The target is a tail assembly chaperone from Bacillota, with the sequence: MSYYPIELDKVRNFKYGMKALSLIEKKFKKPIAEIEAMQTGALSMEEYSVIMWAGLQHEDKDLTPDKVMELIDEHSSLMEATKIMWEALNSVFKTGEETGETKEKNK

The starting binder is a nanobody (VHH), numbered sequentially along its chain: EVQLVESGGGLVQTGGSLRLSCTASGSSDEKAVGGWYRQVPGTQYELVAGIQQNKRVSYEDSVKGRFTISRDNAKNTLYLQMNSLKPEDTGMYYCAGREDKGSYHSWGQGTQVTVSS

Co-folded model of the target and the binder:
């Protein structure tokens, strides 16, 4: 359960470490716990783009939310991407378990 | 694993109404929450209506005043009442959401809505 790969233009991995969570909070301008749509899954496409981008940015700093959605449209599907995204997020929030890399901000 | 099943789609004339239902099936005590999305094939999905745990609702601008989202917790069912339907409402409608505690997220298989002029 430590890998959350998605097939896009190449295989990329979702990772929701502290930097990714910080990026999400900055874009939403509120703490994670106050983002109600993340608790229900009733996210707009713009909100999905931010959350997916934040989880993929660790491997590619040049990505943008718009580019991520373009890659999903071209190589995958929203349904597949959201499935993998939620698996990655749940692994961080559900148990409080470390994913092995949550404390590490390697470049 | 929770599965979501949509129903209530169909062909209707402009000005007509449909009620979509999305029932969560499975053995979980947790209730599905979420919203309704739609897509014309080849276009982007849009969130049509969402409902939060505190029953606060949100709507896409073009459907405000015409569509109503609601939830029946006893039946574990999410509804979308669609009134005053227009041809631009035509699309595949999906429910999607998480259980209250966020253990997993599911999409339904979709139900087609076709509004004839």
């Amino acid at each position: 359960m430590s890998y959350y790969p998605i097939e896009l233009d190449k295989v990329r991995n979702f990772k929701y470490g502290m930097k990714a969570l910080s990026l999400i909070e900055k874009k939403f301008k509120k703490p994670i716990a106050e983002i109600e749509a993340m608790q229900t899954g009733a996210l707009s496409m713009e909100e999905y783009s931010v959350i997916m981008w934040a989880g993929l940015q660790h491997e590619d700093k040049d990505l943008t939310p718009d580019k991520v959605m373009e890659l999903i449209d071209e190589h995958s599907s929203l349904m597949e991407a959201t499935k993998i995204m939620w698996e990655a997020l749940n692994s961080v929030f559900k148990t409080g378990e470390e994913t092995g890399e949550t404390k590490e901000k390697n470049k | 694993e929770v599965q979501l099943v949509e129903s209530g789609g169909g062909l209707v004339q402009t000005g007509g109404s449909l009620r979509l239902s999305c029932t969560a099936s499975g053995s979980s005590d947790e209730k599905a929450v979420g919203g309704w999305y739609r897509q014309v094939p080849g276009t982007q999905y849009e969130l049509v209506a969402g409902i939060q745990q505190n029953k606060r609702v949100s709507y896409e601008d073009s459907v405000k005043g015409r569509f109503t989202i609601s939830r029946d917790n006893a039946k574990n069912t999410l509804y979308l009442q669609m009134n005053s339907l227009k041809p631009e409402d035509t699309g595949m409608y999906y429910c999607a959401g998480r259980e209250d505690k966020g253990s997993y997220h599911s999409w339904g298989q979709g139900t087609q809505v076709t509004v004839s002029s």

All structures and binding outcomes described here are computational predictions, and none has been measured.

The first candidate changes binder glycine 97 to leucine, at a CDR3 position that only grazes target Thr40. Predicted affinity falls relative to the starting design, which remains the reference, the best design so far. Leu97 makes no stable target contact, and binder Arg98 loses its backbone-to-backbone hydrogen bond with Thr40. A bulky side chain may disturb the base of the loop.

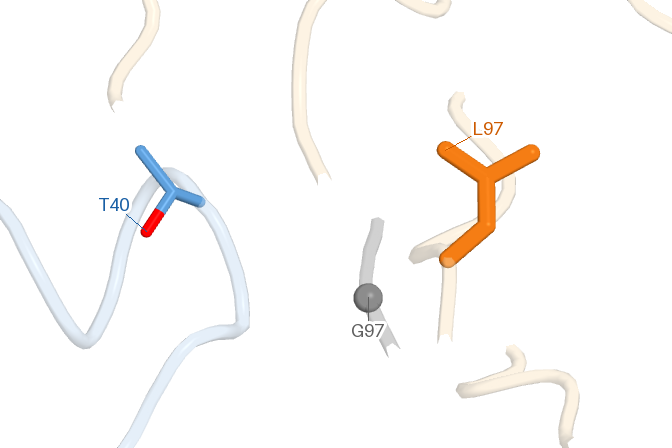
Glycine 97 to leucine is shown near target Thr40, with the old residue gray, the new side chain orange and the target blue. Here and below, any dashes link polar atoms that lie close in one sampled model; a bond that most other predictions lack is treated as absent in the text.

The next swap, also in CDR3, is histidine 105 to lysine. The histidine hydrogen-bonds to target Tyr48 and rests against target Trp86. The result is a large predicted loss. The variant cannot be placed reliably on the target, so its contacts offer no explanation.

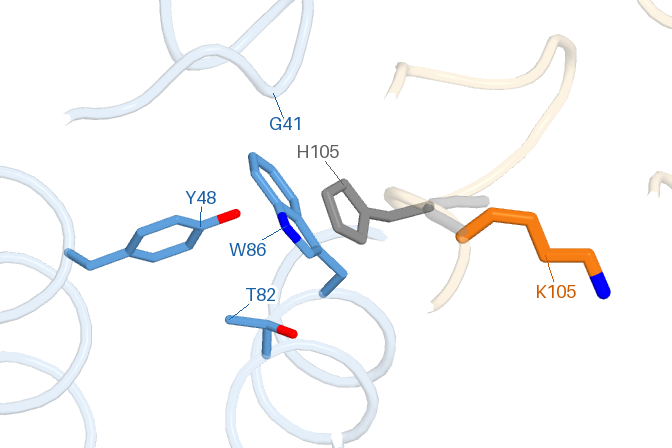
Histidine 105 to lysine is overlaid on the earlier design's pose, with target Gly41, Tyr48, Thr82 and Trp86.

Changing histidine 105 to asparagine puts a small amide in place of the ring that meets target Tyr48 and Trp86. The modelled interaction gets much weaker. Asn105 keeps both kinds of contact, so these do not account for the result. Taken with the lysine, it suggests that the ring's size and shape suit this aromatic patch.

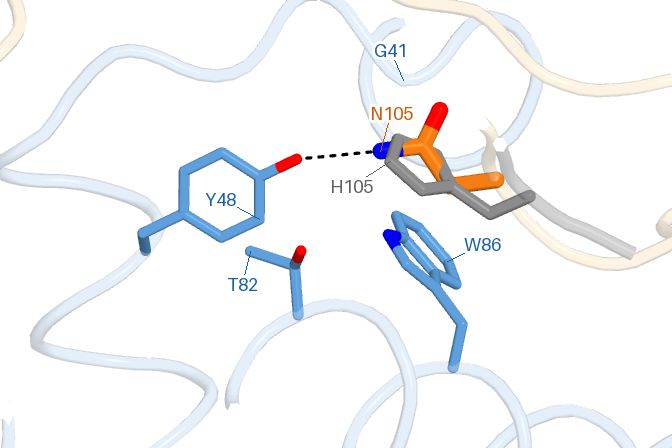
Histidine 105 to asparagine is shown with target Gly41, Tyr48, Thr82 and Trp86.

Glycine 97 to serine adds a small polar side chain where the binder brushes target Thr40. This candidate underperforms in silico. Ser97 finds no lasting partner, and binder Gln52 loses its hydrogen bond to Thr40. Since both serine and leucine are unfavorable, position 97 probably has little room or needs glycine's backbone freedom.

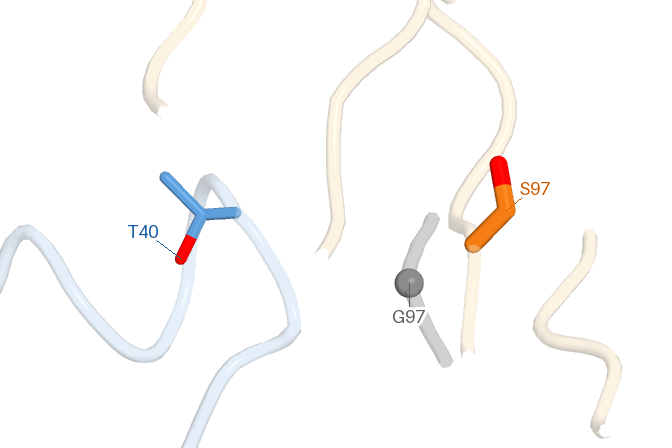
Glycine 97 to serine is shown beside target Thr40.

In CDR2, glutamine 52 to arginine replaces a residue that lies against target Glu36 and hydrogen-bonds to target Thr40. The swap brings a predicted loss. Arg52 still touches Glu36 but lacks the hydrogen bond, although the backbone of binder Ile51 gains one to Thr40. Arginine may be too large for the site.

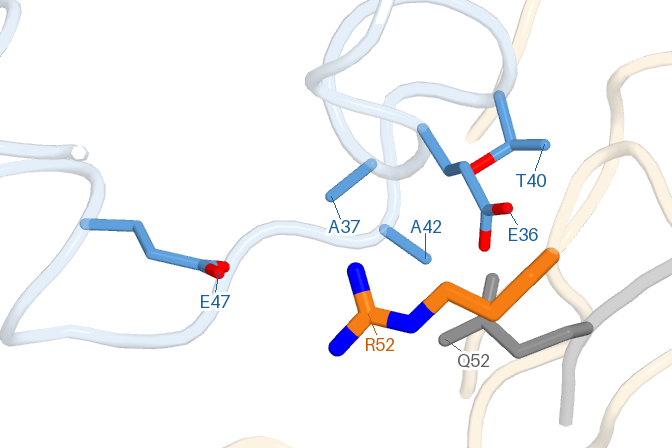
Glutamine 52 to arginine is shown with target Glu36, Ala37, Thr40, Ala42 and Glu47.

Serine 58 to arginine alters a CDR2 residue with no consistent target contact. Predicted affinity rises, and this candidate becomes the reference. Arg58 forms a salt bridge with target Glu47. Its long, positively charged side chain apparently reaches an acidic group too distant for serine.

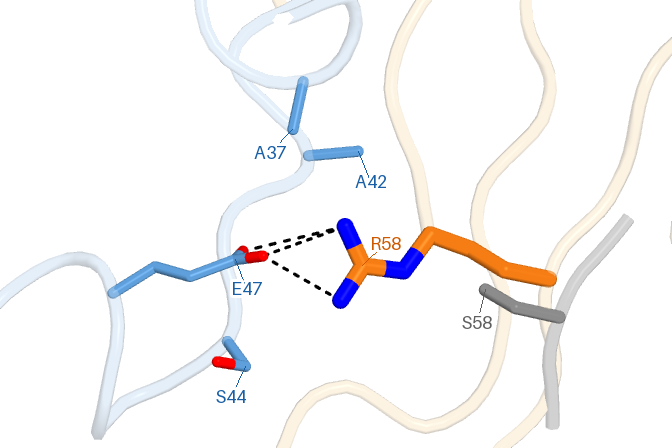
Serine 58 to arginine is shown with target Ala37, Ala42, Ser44 and Glu47.

With Arg58 carried forward, glycine 34 to leucine changes a CDR1 residue in light contact with target Thr40 and Ala42. The modelled interaction weakens. Leu34 only grazes Ala42, while binder Arg98 loses its backbone hydrogen bond to Thr40 and its packing against target Thr40 and Gly41. The added bulk likely keeps this stretch of the target from settling against the binder.

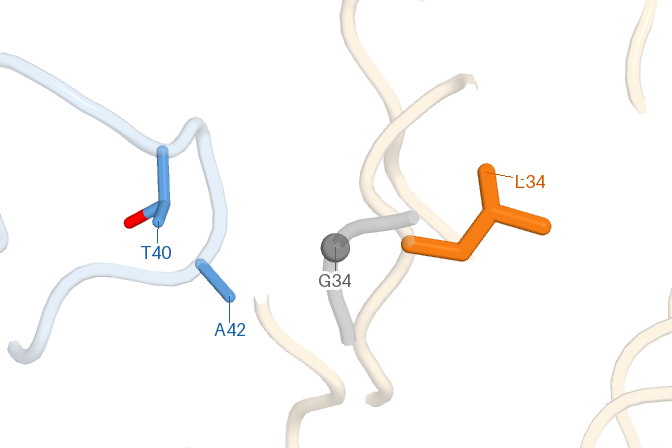
Glycine 34 to leucine is shown beside target Thr40 and Ala42.

The next candidate combines arginine 58 to histidine with arginine 98 to serine. Arg58 pairs with target Glu47. In CDR3, Arg98 hydrogen-bonds to target Asn90 and to the target backbone at Met38 and Thr40, and it lies against Thr40, Gly41 and Trp86. Together the swaps give a predicted loss. His58 has no stable partner, Ser98 hydrogen-bonds to the backbone of target Gln39, and binder Gln52 gains contact with Thr40. The missing salt bridge is a plausible cause, but this candidate cannot separate the two swaps.

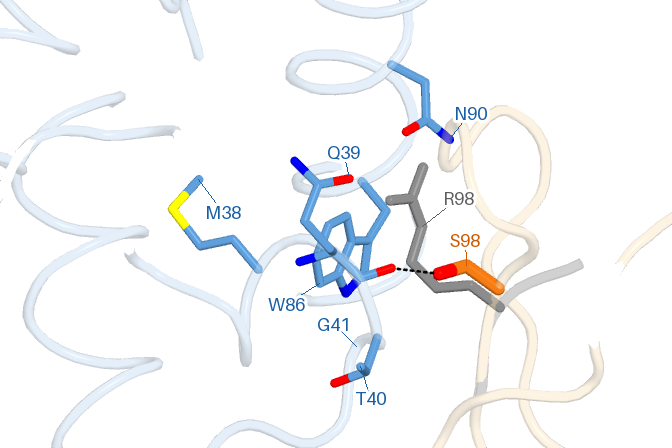
Arginine 98 to serine is shown with target Met38, Gln39, Thr40, Gly41, Trp86 and Asn90.

Arginine 58 to lysine places a different positive side chain at the salt bridge with target Glu47. Predicted affinity falls. Lys58 keeps the bridge and adds a hydrogen bond to the backbone of target Ala42, and binder Gln52 gains contact with target Thr40. These contacts do not explain the loss, though arginine's broad guanidinium group may engage the carboxylate better.

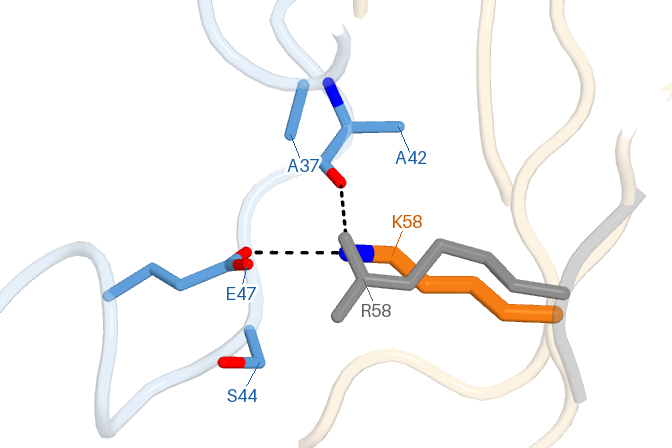
Arginine 58 to lysine is shown with target Ala37, Ala42, Ser44 and Glu47.

Glutamine 52 to arginine is now tested alongside Arg58, in a reference where the glutamine simply rests against target Glu36. The candidate underperforms in silico. Arg52 contacts target Glu36 and Thr40 and forms a salt bridge with Glu36, and binder Tyr37 gains packing against target Leu43. However, binder Arg98 loses its backbone hydrogen bond to Thr40. Accommodating the long side chain may cost more than the charge pair returns.

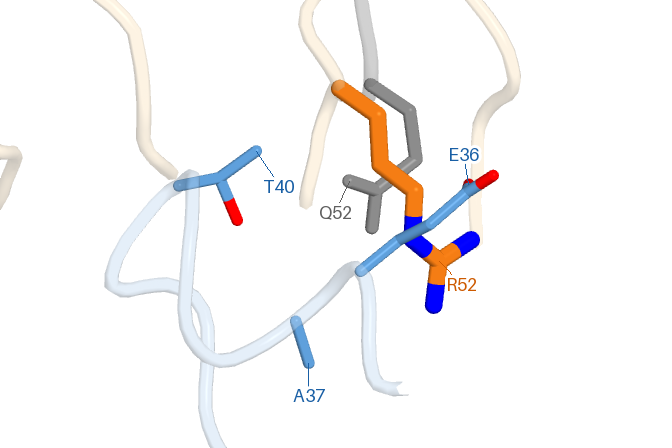
Glutamine 52 to arginine is shown with target Glu36, Ala37 and Thr40.

Arginine 58 to glycine removes the side chain that pairs with target Glu47. The modelled interaction gets weaker. Gly58 makes no persistent contact, which supports the inference that the arginine's salt bridge is useful.

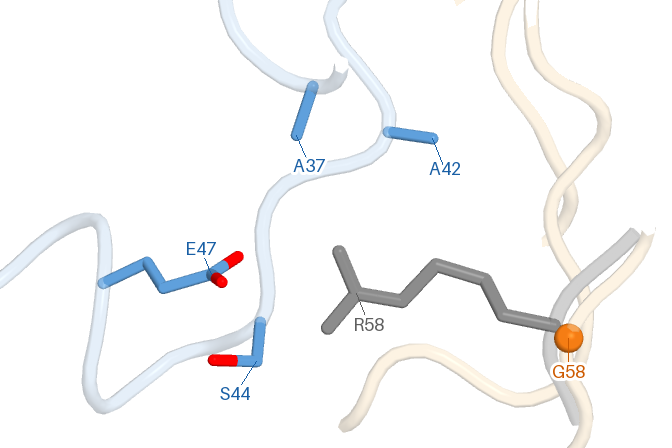
Arginine 58 to glycine is shown with target Ala37, Ala42, Ser44 and Glu47.

Arginine 98 to glycine replaces the CDR3 residue that contacts target Met38, Thr40, Gly41, Trp86 and Asn90. Predicted affinity is essentially unchanged, and the reference keeps Arg98. Gly98 retains only a faint contact with Thr40, so the contacts alone would suggest a loss. The arginine's interactions may only just repay the cost of ordering and partly burying a flexible, charged side chain. The result also points to position 58 as the likelier cause of the earlier paired loss, although serine 98 is not tested alone.

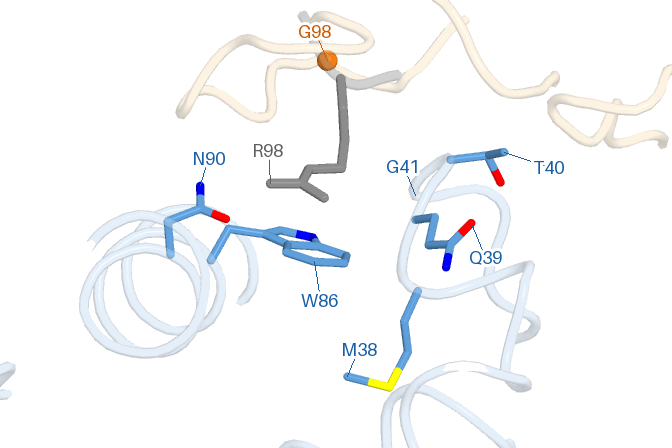
Arginine 98 to glycine is shown with target Met38, Gln39, Thr40, Gly41, Trp86 and Asn90.

Arginine 58 to phenylalanine exchanges the partner of target Glu47 for an aromatic ring. A predicted loss follows. Phe58 makes no stable contact, suggesting that size without charge is of little use beside this glutamate.

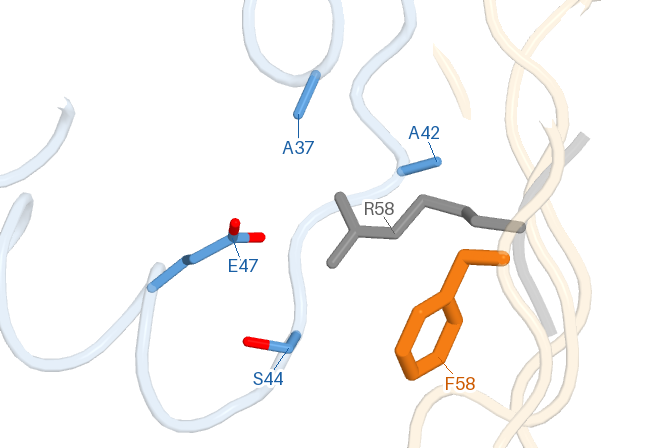
Arginine 58 to phenylalanine is shown with target Ala37, Ala42, Ser44 and Glu47.

Glutamine 52 to threonine shortens the CDR2 side chain that rests against target Glu36. This candidate outperforms the reference in silico and replaces it. Thr52 touches both Glu36 and Thr40 on the target. Elsewhere, binder Tyr37 gains packing against target Leu43, and binder His105 now meets target Gly41 and hydrogen-bonds to its backbone. A compact residue may let the surfaces sit closer, which also fits both results with arginine here.

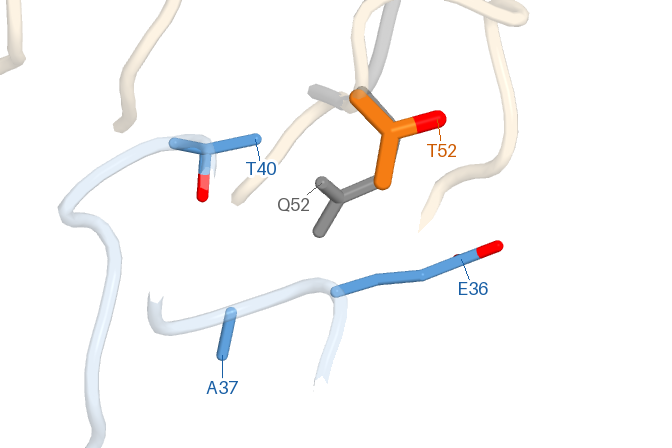
Glutamine 52 to threonine is shown with target Glu36, Ala37 and Thr40.

With Thr52 carried forward, arginine 58 to lysine is tested again. In this reference, Arg58 pairs with target Glu47 and hydrogen-bonds to the backbone of target Ala42. Predicted affinity drops. Lys58 keeps the hydrogen bond but not the salt bridge, again suggesting that arginine's reach and geometry matter as well as its charge.

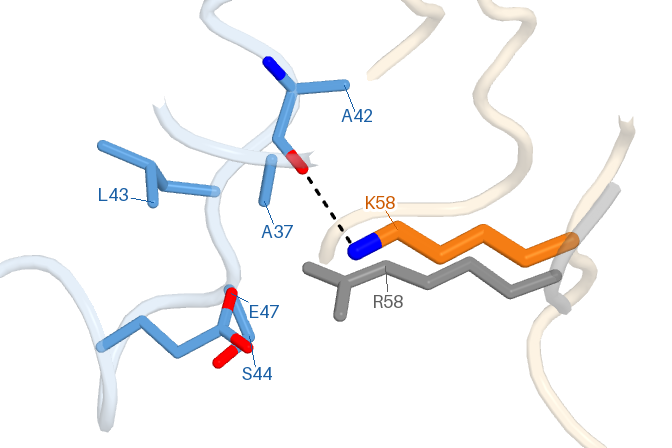
Arginine 58 to lysine is shown with target Ala37, Ala42, Leu43, Ser44 and Glu47.

Another candidate pairs asparagine 54 to serine in CDR2 with tyrosine 104 to glutamine in CDR3. Asn54 has no consistent target contact, and Tyr104 only brushes target Asn90. The pair yields a predicted gain, and both swaps enter the reference. Ser54 lightly touches target Glu36, and Gln104 stays in marginal contact with Asn90. Binder Thr52 loses its packing against target Thr40, as does binder Arg98 against target Gly41. The contacts do not explain the gain, and neither swap can be credited alone.

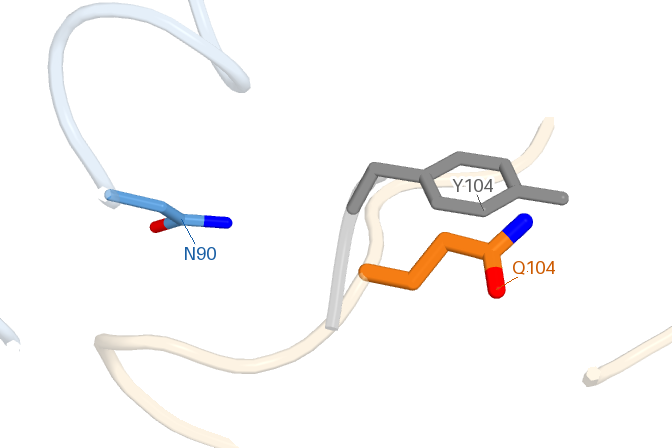
Tyrosine 104 to glutamine is shown beside target Asn90.

The best design overall carries Thr52, Ser54, Arg58 and Gln104. It shows a large predicted gain over the start, and its interface is modelled with confidence. Its sequence is: EVQLVESGGGLVQTGGSLRLSCTASGSSDEKAVGGWYRQVPGTQYELVAGITQSKRVRYEDSVKGRFTISRDNAKNTLYLQMNSLKPEDTGMYYCAGREDKGSQHSWGQGTQVTVSS

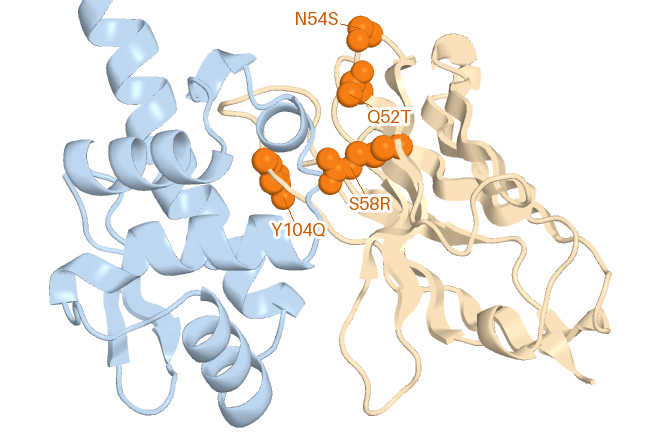
The final complex is shown with the target pale blue, the binder pale orange and the side chains that differ from the start as orange spheres.

The predictions favor a binder that combines an aromatic framework surface with well-placed polar contacts. Binder Tyr37, Tyr45, Leu47, Tyr94 and Trp107 cover a largely hydrophobic region that includes target Leu43, Met45, Leu78 and Met79. Binder Arg56 and Lys101 pair with target Glu36 and Glu97, respectively, and the CDR3 backbone at Gly102 and Ser103 hydrogen-bonds to target Asn90. None of these positions is varied, so their roles rest on the modelled structure alone.

Among the tested positions, the predictions favor histidine at 105 against target Tyr48 and Trp86, arginine at 58 facing target Glu47, and a compact threonine at 52 beside target Glu36. Ser54 and Gln104 are favored as a pair, while position 98 tolerates glycine despite the arginine's extensive contacts. The predictions argue most strongly against lysine or asparagine at 105. They also disfavor lysine or the uncharged residues tried at 58, and added bulk at 52 or at the binder's Gly34 and Gly97, where the target segment from Thr40 to Ala42 appears to need room.